Reshaping an antibody interface with BamE

The starting design was an antibody Fv seated on a loop of BamE, an outer membrane protein assembly factor from Bacteroidota. Nothing was measured; all structures and outcomes here are computed predictions.

Target sequence: MSYNPNYPFDKEKWLTNKDKRYELSADIIESKMLIGKTKSEIKQLLGDEGNSDNSDYWNYYLGFRSGFAIIDASVLYNEFEDGKAVKIGQRET

Starting design: VH: EVKLDETGGGLVQPGRPMKLSCVASGFDFDEYAMNWVRQSPEKGLEWVAQILPESYDYETYYSDSVKGRFTISRDDSKSSVYLQMNNLRVEDMGIYYCTGLRFIDEYWGQGTSVTVSS VL: DVVMTQTPLSLPVSLGDQASISCRSSQSIVNKNGKINLRWYLQKPGQSPKVLIYKVSNRHSGVPDRFSGSGSGTDFTLKISRVEAEDLGVYFCSQMNDDSATFGGGTKLEIK

A model of the two together, with the target as the first chain:
């Protein structure tokens, strides 16, 4: 049975356990907590991942959901329009 | 400069144990999956074992050919990975490489030779 | 177990030729994330293997653009558009699934 937790977002866990962020990402997406936020507000919530302030496409590392070799990283993507987040999702890279 | 330095190989009689060590430098060892891969003329390249970082609970994986006989372990404070090989067989002989893997980063050592003489 | 079968076993070429090396898996190698972690390596005499291509078609850092990888399903190909002396050696493919890795048997690229 695949391990697939969906815990409430917790800023301390997010900042201190980067490899387990995938346990928190579904709550971030489903709650829509980032939608409408500015880039500055998202940095306050999630930290600074080194994404460019000039980019409308940001990624946050989520870790590796499971498995051998740790080669398929998962990311939380954020798309911005007019400086505000309009689309939030998760993908494998 | 990335380095992976394997030691502990040599000549061993069938049925006896041997322990390999690999010391890493030049990268964030505690973030990498660490592997042993062996190479022989008869079987080519064979992945042997893997150990994941502490953040993935040091989970281990073994090829079927070595399960129950070999144990991989790591000591992150020494940037080292080990392979305890028990009940060695002639088919286990070859060059053993230590490798590190994370995302697209993949590092290989130069290998240590294991000869199993019947 | 996933078996990776490479052809040919030996590929004699002249410098400047195009070379093509095939790797075939015995079953699907799509992992639970929907990714194909197929890699190509070059091993020169007395050296350990070095990665050239990852995830089917992506060149690793520093790999010349004369190397290209392609494929889908169970059939994968490495092409070298213009072979140079530094390209000689043994090429391996490998796959990583959800709990193991396996390598092809190798293809020796050598001068005619």
């Amino acid at each position: 049975m695949s391990y697939n937790p969906n815990y409430p977002f917790d800023k301390e866990k997010w900042l201190t356990n980067k490899d387990k962020r995938y346990e928190l990402s579904a709550d971030i997406i489903e709650s829509k907590m980032l939608i409408g936020k500015t880039k500055s507000e998202i940095k306050q919530l999630l930290g600074d991942e080194g994404n460019s302030d000039n980019s409308d496409y940001w990624n946050y590392y989520l870790g590796f959901r499971s498995g051998f070799a740790i080669i398929d990283a998962s990311v939380l993507y954020n798309e911005f329009e007019d400086g505000k987040a309009v689309k939030i999702g998760q993908r494998e890279t | 400069e990335v380095k992976l330095d394997e030691t502990g190989g040599g000549l061993v009689q069938p049925g006896r144990p041997m322990k390999l060590s690999c010391v890493a430098s030049g990268f964030d060892f505690d973030e990498y999956a660490m592997n042993w891969v062996r190479q022989s003329p008869e079987k080519g390249l064979e992945w042997v074992a893997q150990i994941l970082p502490e953040s993935y609970d040091y989970e281990t994986y073994y090829s079927d050919s070595v399960k129950g006989r070999f144990t991989i372990s790591r000591d992150d404070s020494k940037s080292s990975v080990y392979l305890q090989m028990n009940n060695l067989r002639v088919e286990d002989m070859g060059i053993y490489y230590c490798t590190g893997l994370r995302f697209i980063d993949e590092y290989w050592g130069q290998g240590t030779s294991v000869t199993v003489s019947s | 177990d996933v078996v990776m079968t490479q052809t040919p076993l030996s590929l004699p070429v002249s410098l400047g030729d195009q070379a093509s090396i095939s790797c075939r898996s015995s079953q699907s190698i799509v992992n639970k994330n929907g990714k194909i972690n197929l890699r190509w390596y070059l091993q020169k005499p007395g050296q350990s293997p070095k990665v050239l291509i990852y995830k089917v078609s992506n060149r690793h850092s520093g790999v010349p653009d004369r190397f290209s990888g392609s494929g889908s399903g169970t059939d994968f190909t490495l092409k070298i558009s213009r072979v140079e002396a530094e390209d000689l050696g043994v090429y391996f493919c490998s796959q990583m699934n959800d709990d193991s890795a396996t390598f092809g048997g190798g293809t020796k690229l050598e001068i005619k």

Numbering is sequential along each chain, not by an antibody scheme. Both antibody chains enclosed a hydrophobic stretch of BamE, Phe68 to Ile71. On one side, heavy-chain CDR-H2 reached target Asp19 and Phe64. On the other, light-chain asparagines and lysines surrounded target Asp72.

Step 1 introduced heavy-chain Arg102→Asp/Phe103→Arg and light-chain Ser100→Leu. Predicted binding trailed far behind the baseline, the best design so far. Heavy-chain Arg102 had rested on target Ile70, and its neighbour Phe103 on target Phe64 and Ala73. The variant could not be placed reliably, so disruption of that packing is only an inference.

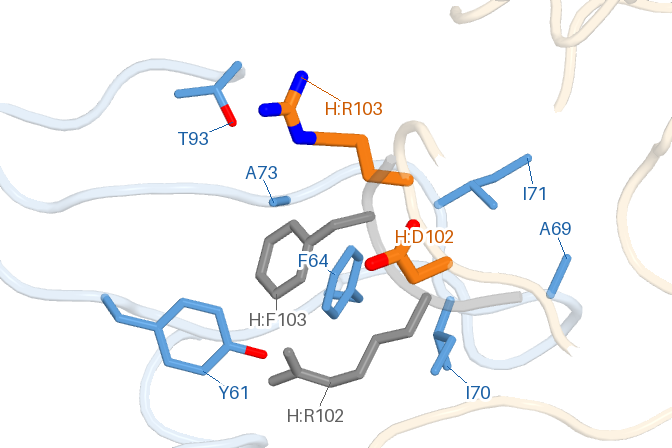
Heavy-chain Arg102→Asp/Phe103→Arg, with old side chains gray and new ones orange, is shown near target Phe64, Ile70 and Ala73 in blue. Here and below, any dashes link polar atoms that lie close in one sampled model; a bond that most other predictions lack is treated as absent in the text.

Step 2 paired heavy-chain Arg102→Asp with light-chain Asp99→Tyr and left the predicted hold looser than the baseline's. Light-chain Asp99 had only grazed target Phe68. Reversing a charge beside target Ile70 may have mattered more, but the new pose was uncertain.

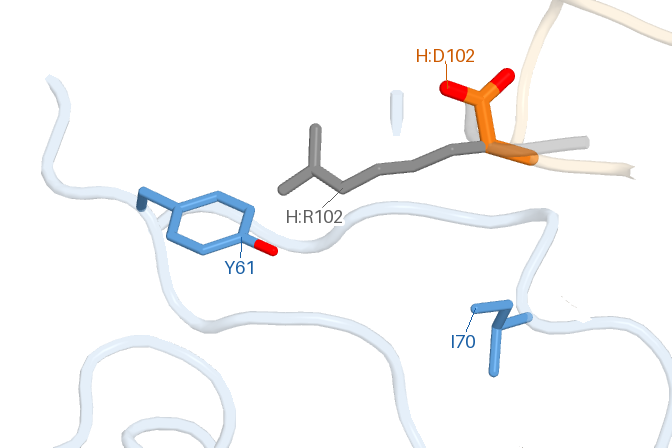
Heavy-chain Arg102→Asp is shown with target Tyr61 and Ile70.

In step 3, heavy-chain Tyr56→Met with light-chain Lys32→Asn/Asp98→Ser ranked below the baseline in predicted binding. The light-chain positions were peripheral, whereas heavy-chain Tyr56 had hydrogen-bonded to the backbone of target Phe64. Methionine's side chain cannot donate such a bond, a plausible cost, though no dependable pose emerged.

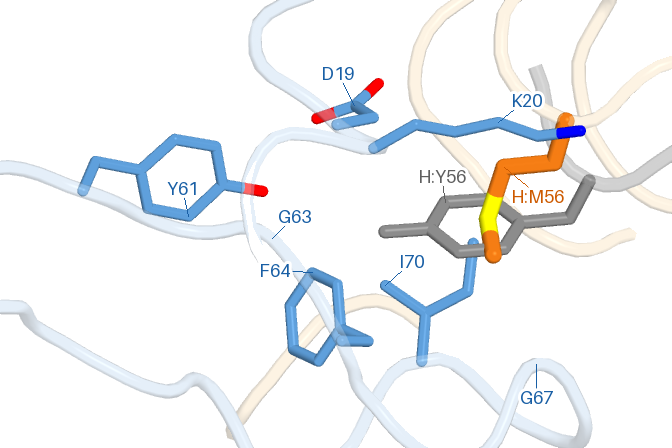
Heavy-chain Tyr56→Met is shown with target Asp19, Phe64 and Ile70.

The step 4 design, carrying heavy-chain Asp57→Tyr and light-chain Asn37→His, was predicted to outperform the baseline and replaced it. The aspartate had merely brushed target Lys20; the longer tyrosine lay against target Tyr3 and hydrogen-bonded to Glu23. The histidine kept asparagine's contact with target Ile71 and hydrogen bond to Asp72, and added packing on Asp72. Together these gains may have outweighed losses that included light-chain Lys55's salt bridge to target Asp72.

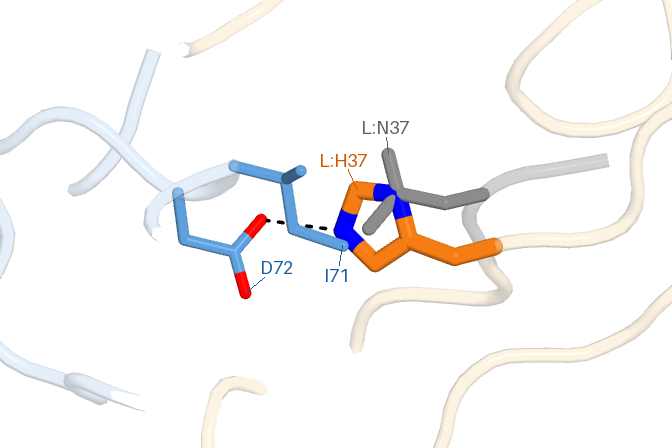
Light-chain Asn37→His is shown with target Ile71 and Asp72.

Step 5 tried heavy-chain Tyr32→Ile and light-chain Asp99→Asn. Computed binding fell far short of the new baseline. The original residues had scarcely reached target Ile70 and Phe68, respectively, and the variant had no clear pose, so contacts do not explain the drop.

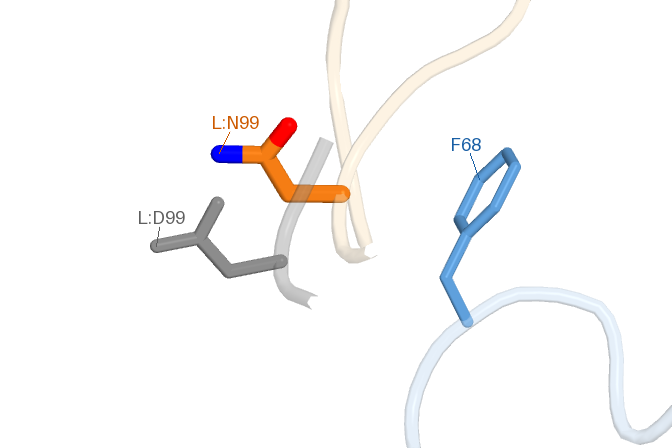
Light-chain Asp99→Asn is shown with target Phe68.

Step 6, light-chain Asn33→Tyr/Asp99→Glu, loosened the modelled hold relative to the baseline. The tyrosine traded a hydrogen bond to target Asp72 for one to the backbone of Ser66, while the glutamate stayed peripheral. Light-chain Lys35 also lost its packing on target Asp72, so poorer coverage of that carboxylate may have been costly in this setting.

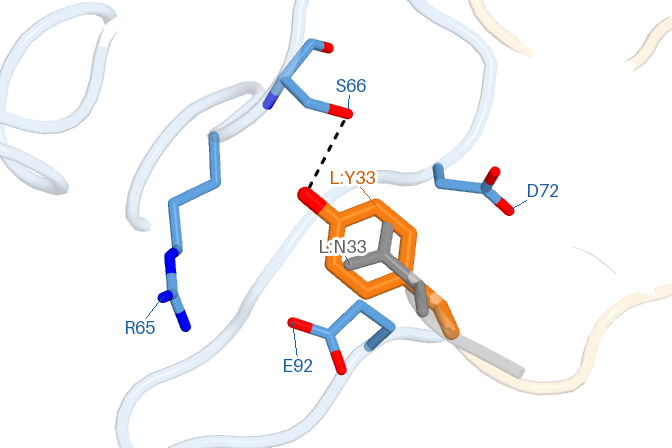
Light-chain Asn33→Tyr is shown with target Ser66, Asp72 and Glu92.

In step 7, heavy-chain Leu52→Phe/Tyr56→Ile with light-chain Asn33→Ile stood far below the baseline in predicted binding. The leucine had touched target Gly67, the tyrosine had bonded to the target backbone at Asp19 and Phe64, and the asparagine to target Asp72. Isoleucine side chains cannot form those hydrogen bonds, though the uncertain pose leaves this explanation tentative.

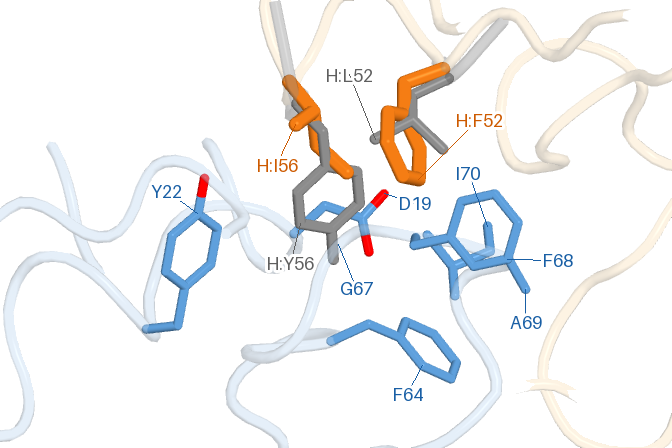
Heavy-chain Leu52→Phe/Tyr56→Ile is overlaid on the earlier design's pose near target Asp19, Phe64 and Gly67.

The step 8 design, with heavy-chain Arg102→Gln and light-chain Asn33→Thr/Lys35→Arg, was predicted to underperform the baseline by a wide margin. Heavy-chain Arg102 had hydrogen-bonded to target Tyr61 and lain against Phe64 and Ile70, while both light-chain residues met target Asp72. Either region could have suffered; no trustworthy pose was available to tell.

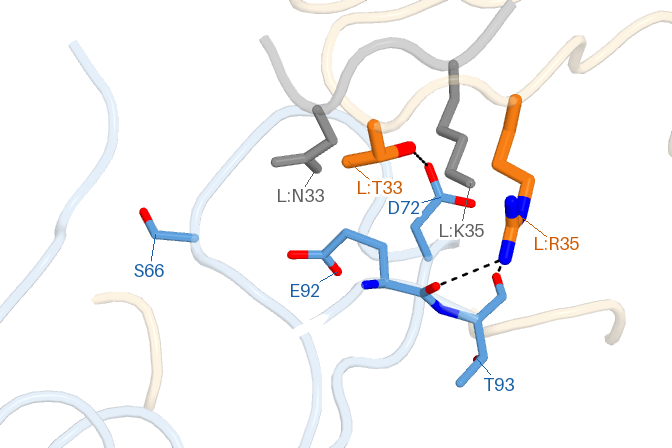
Light-chain Asn33→Thr/Lys35→Arg is shown with target Asp72 and Glu92.

Step 9 combined heavy-chain Tyr56→Asn/Phe103→Gln with light-chain Asn33→Tyr. Predicted binding far surpassed the baseline, and all three were carried forward. Heavy-chain Asn56 gave up the ring's packing but kept the backbone bond to target Phe64 and added a hydrogen bond to Ser66, suggesting that a compact amide suits this loop edge. Heavy-chain Gln103 still leaned on target Phe64, its backbone now pairing with target Ile71 instead of Ile70. Light-chain Tyr33 exchanged the bond to target Asp72 for packing on Arg65 and Glu92. It had also featured in step 6, and no single substitution can take the credit.

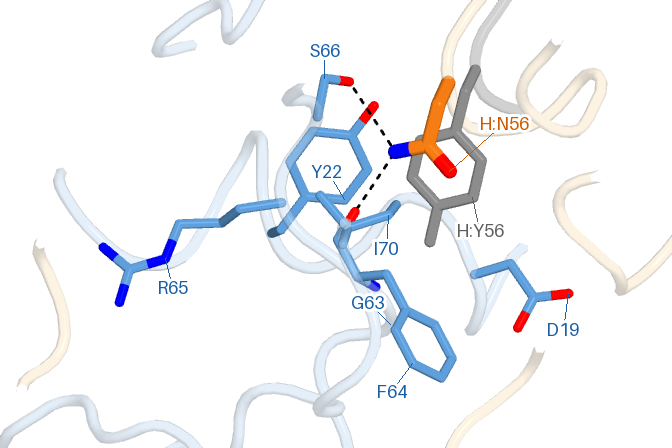
Heavy-chain Tyr56→Asn is shown with target Phe64 and Ser66.

Step 10, heavy-chain Leu52→Gln with light-chain Tyr33→Asn/Lys55→Asn, left the expected hold much looser than the baseline's. The glutamine swapped packing on target Ser66 and Ile70 for a bond to the Gly67 backbone, and light-chain Asn33 did not reach target Arg65. Removing the lysine cost a bond to the backbone of target Thr93 and the Asp72 salt bridge, which the baseline had regained. Lost packing and charge pairing could both have contributed.

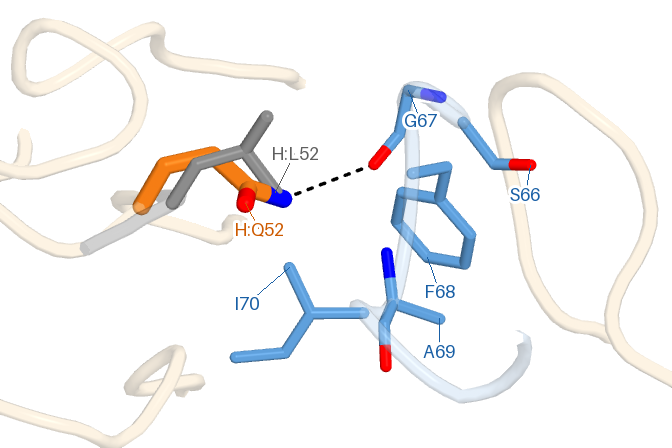
Heavy-chain Leu52→Gln is shown with target Ser66, Gly67 and Ile70.

In step 11, heavy-chain Tyr57→Met/Glu59→Leu ranked below the baseline in computed binding. Methionine retained contact with target Tyr3 but lost Lys20 and Glu23. Leucine lay on target Met1 and Ser2 without glutamate's hydrogen bond to the Tyr3 backbone. Heavy-chain Asn56 also lost its bond to target Ser66, suggesting that this region prefers polar partners.

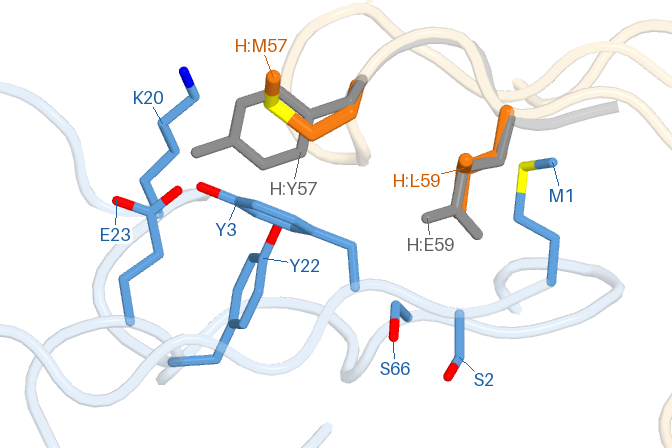
Heavy-chain Tyr57→Met/Glu59→Leu is shown with target Ser2, Tyr3 and Glu23.

The step 12 design, carrying heavy-chain Glu31→Leu and light-chain Met96→Ile/Ala101→Glu, was predicted to outperform the baseline and took its place. Leucine removed a negative charge near target Asp19, probably easing repulsion. Where methionine had touched target Ala69, branched isoleucine fitted against the larger hydrophobic side chains of Phe68 and Ile71. The new glutamate contacted target Phe68, as alanine had. Their separate contributions are unknown.

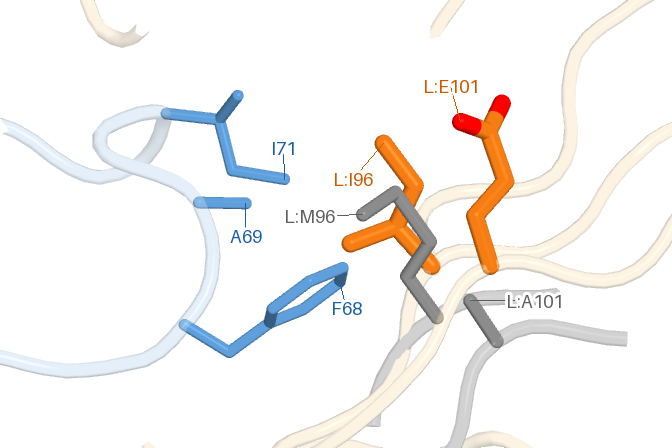
Light-chain Met96→Ile/Ala101→Glu is shown with target Phe68, Ala69 and Ile71.

Step 13 introduced heavy-chain Gln50→Arg/Asn56→Leu/Leu101→Phe. Modelled binding lagged far behind the baseline. Arginine bonded to the target backbone at Phe68 instead of Ala69, and phenylalanine kept the contact with target Ile71. The new leucine packed against target Tyr22, Phe64 and Ile70 but lacked asparagine's bonds to Phe64 and Ser66. Bonds to target Ser2 also disappeared. The added hydrophobic contact apparently could not compensate.

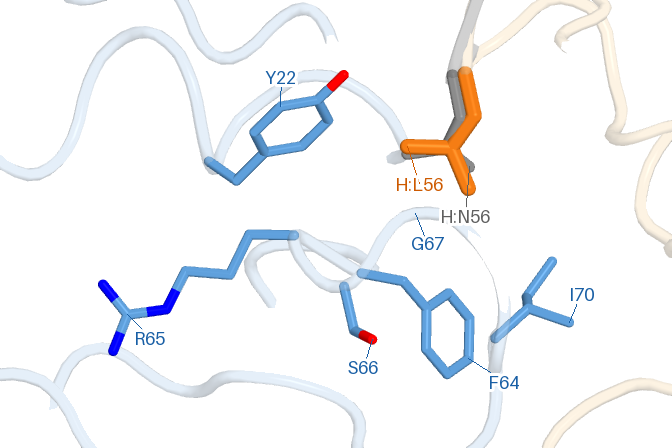
Heavy-chain Asn56→Leu is shown with target Tyr22, Phe64, Ser66 and Ile70.

Step 14, heavy-chain Tyr57→Asp with light-chain Asp99→Glu, left the predicted hold about as it was, and the baseline stayed. The new aspartate kept target Tyr3 but lost Lys20 and Glu23, while light-chain position 99 remained marginal. Either the tyrosine's extra contacts were dispensable, or gains such as a bond from heavy-chain Asn56 to target Tyr22 offset them.

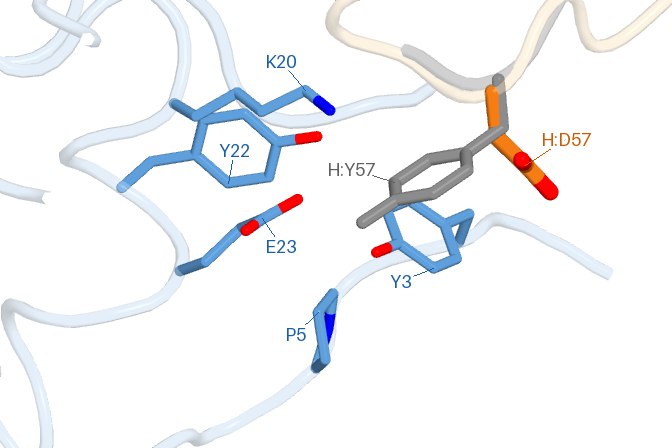
Heavy-chain Tyr57→Asp is shown with target Tyr3, Lys20 and Glu23.

In step 15, heavy-chain Arg102→His with light-chain Tyr33→Arg placed below the baseline in predicted binding. Histidine stayed on target Phe64 but lost the hydrogen bond to target Tyr61, and heavy-chain Gln103 lost its backbone pairing, which in this baseline was with target Ile70. The new arginine left target Arg65 and formed a salt bridge with Asp72, apparently too little compensation.

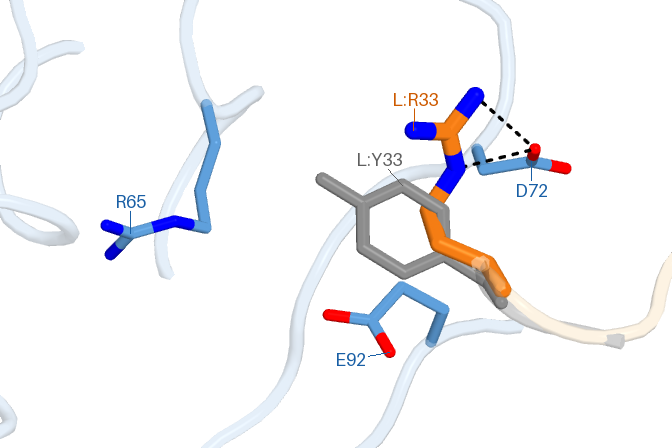
Light-chain Tyr33→Arg is shown with target Arg65, Asp72 and Glu92.

The best design overall came from step 12, with a confidently modelled interface and predicted binding far better than the start. It carried heavy-chain Glu31→Leu/Tyr56→Asn/Asp57→Tyr/Phe103→Gln and light-chain Asn33→Tyr/Asn37→His/Met96→Ile/Ala101→Glu.

Final design: VH: EVKLDETGGGLVQPGRPMKLSCVASGFDFDLYAMNWVRQSPEKGLEWVAQILPESNYYETYYSDSVKGRFTISRDDSKSSVYLQMNNLRVEDMGIYYCTGLRQIDEYWGQGTSVTVSS VL: DVVMTQTPLSLPVSLGDQASISCRSSQSIVNKYGKIHLRWYLQKPGQSPKVLIYKVSNRHSGVPDRFSGSGSGTDFTLKISRVEAEDLGVYFCSQINDDSETFGGGTKLEIK

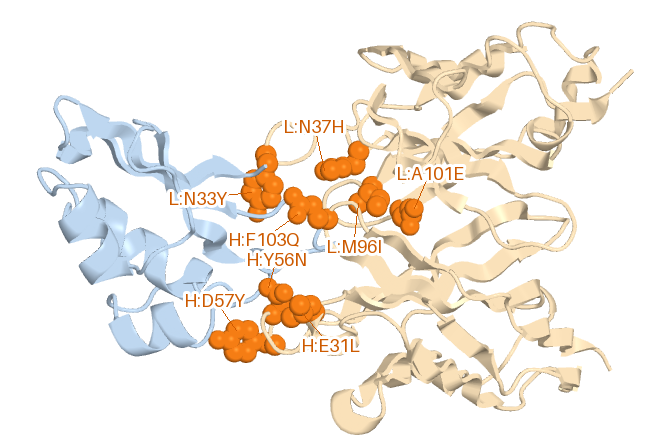
The final complex is shown with BamE pale blue, the antibody pale orange and side chains that differ from the start as orange spheres.

Because substitutions always came in groups, preferences at single positions remain inferences. The predictions favor enclosing target Phe68 to Ile71 with nonpolar side chains, here heavy-chain Trp47, Pro53 and Leu101 and light-chain Ile96. Around that core they favor hydrogen bonding: heavy-chain Gln50 to target Ala69, heavy-chain Asn56 to target Phe64 and Ser66, heavy-chain Glu59 to target Ser2 and Tyr3, and heavy-chain Arg102 to target Tyr61. Near target Asp72, Glu92 and Thr93, they favor polar or basic light-chain residues such as Asn31, Tyr33, Lys35, His37 and Lys55. Heavy-chain positions 57 and 103 did not appear to need aromatic rings. The predictions argue against purely hydrophobic side chains at heavy-chain position 56, against replacing heavy-chain Arg102 and, more tentatively, against an acidic side chain beside target Asp19.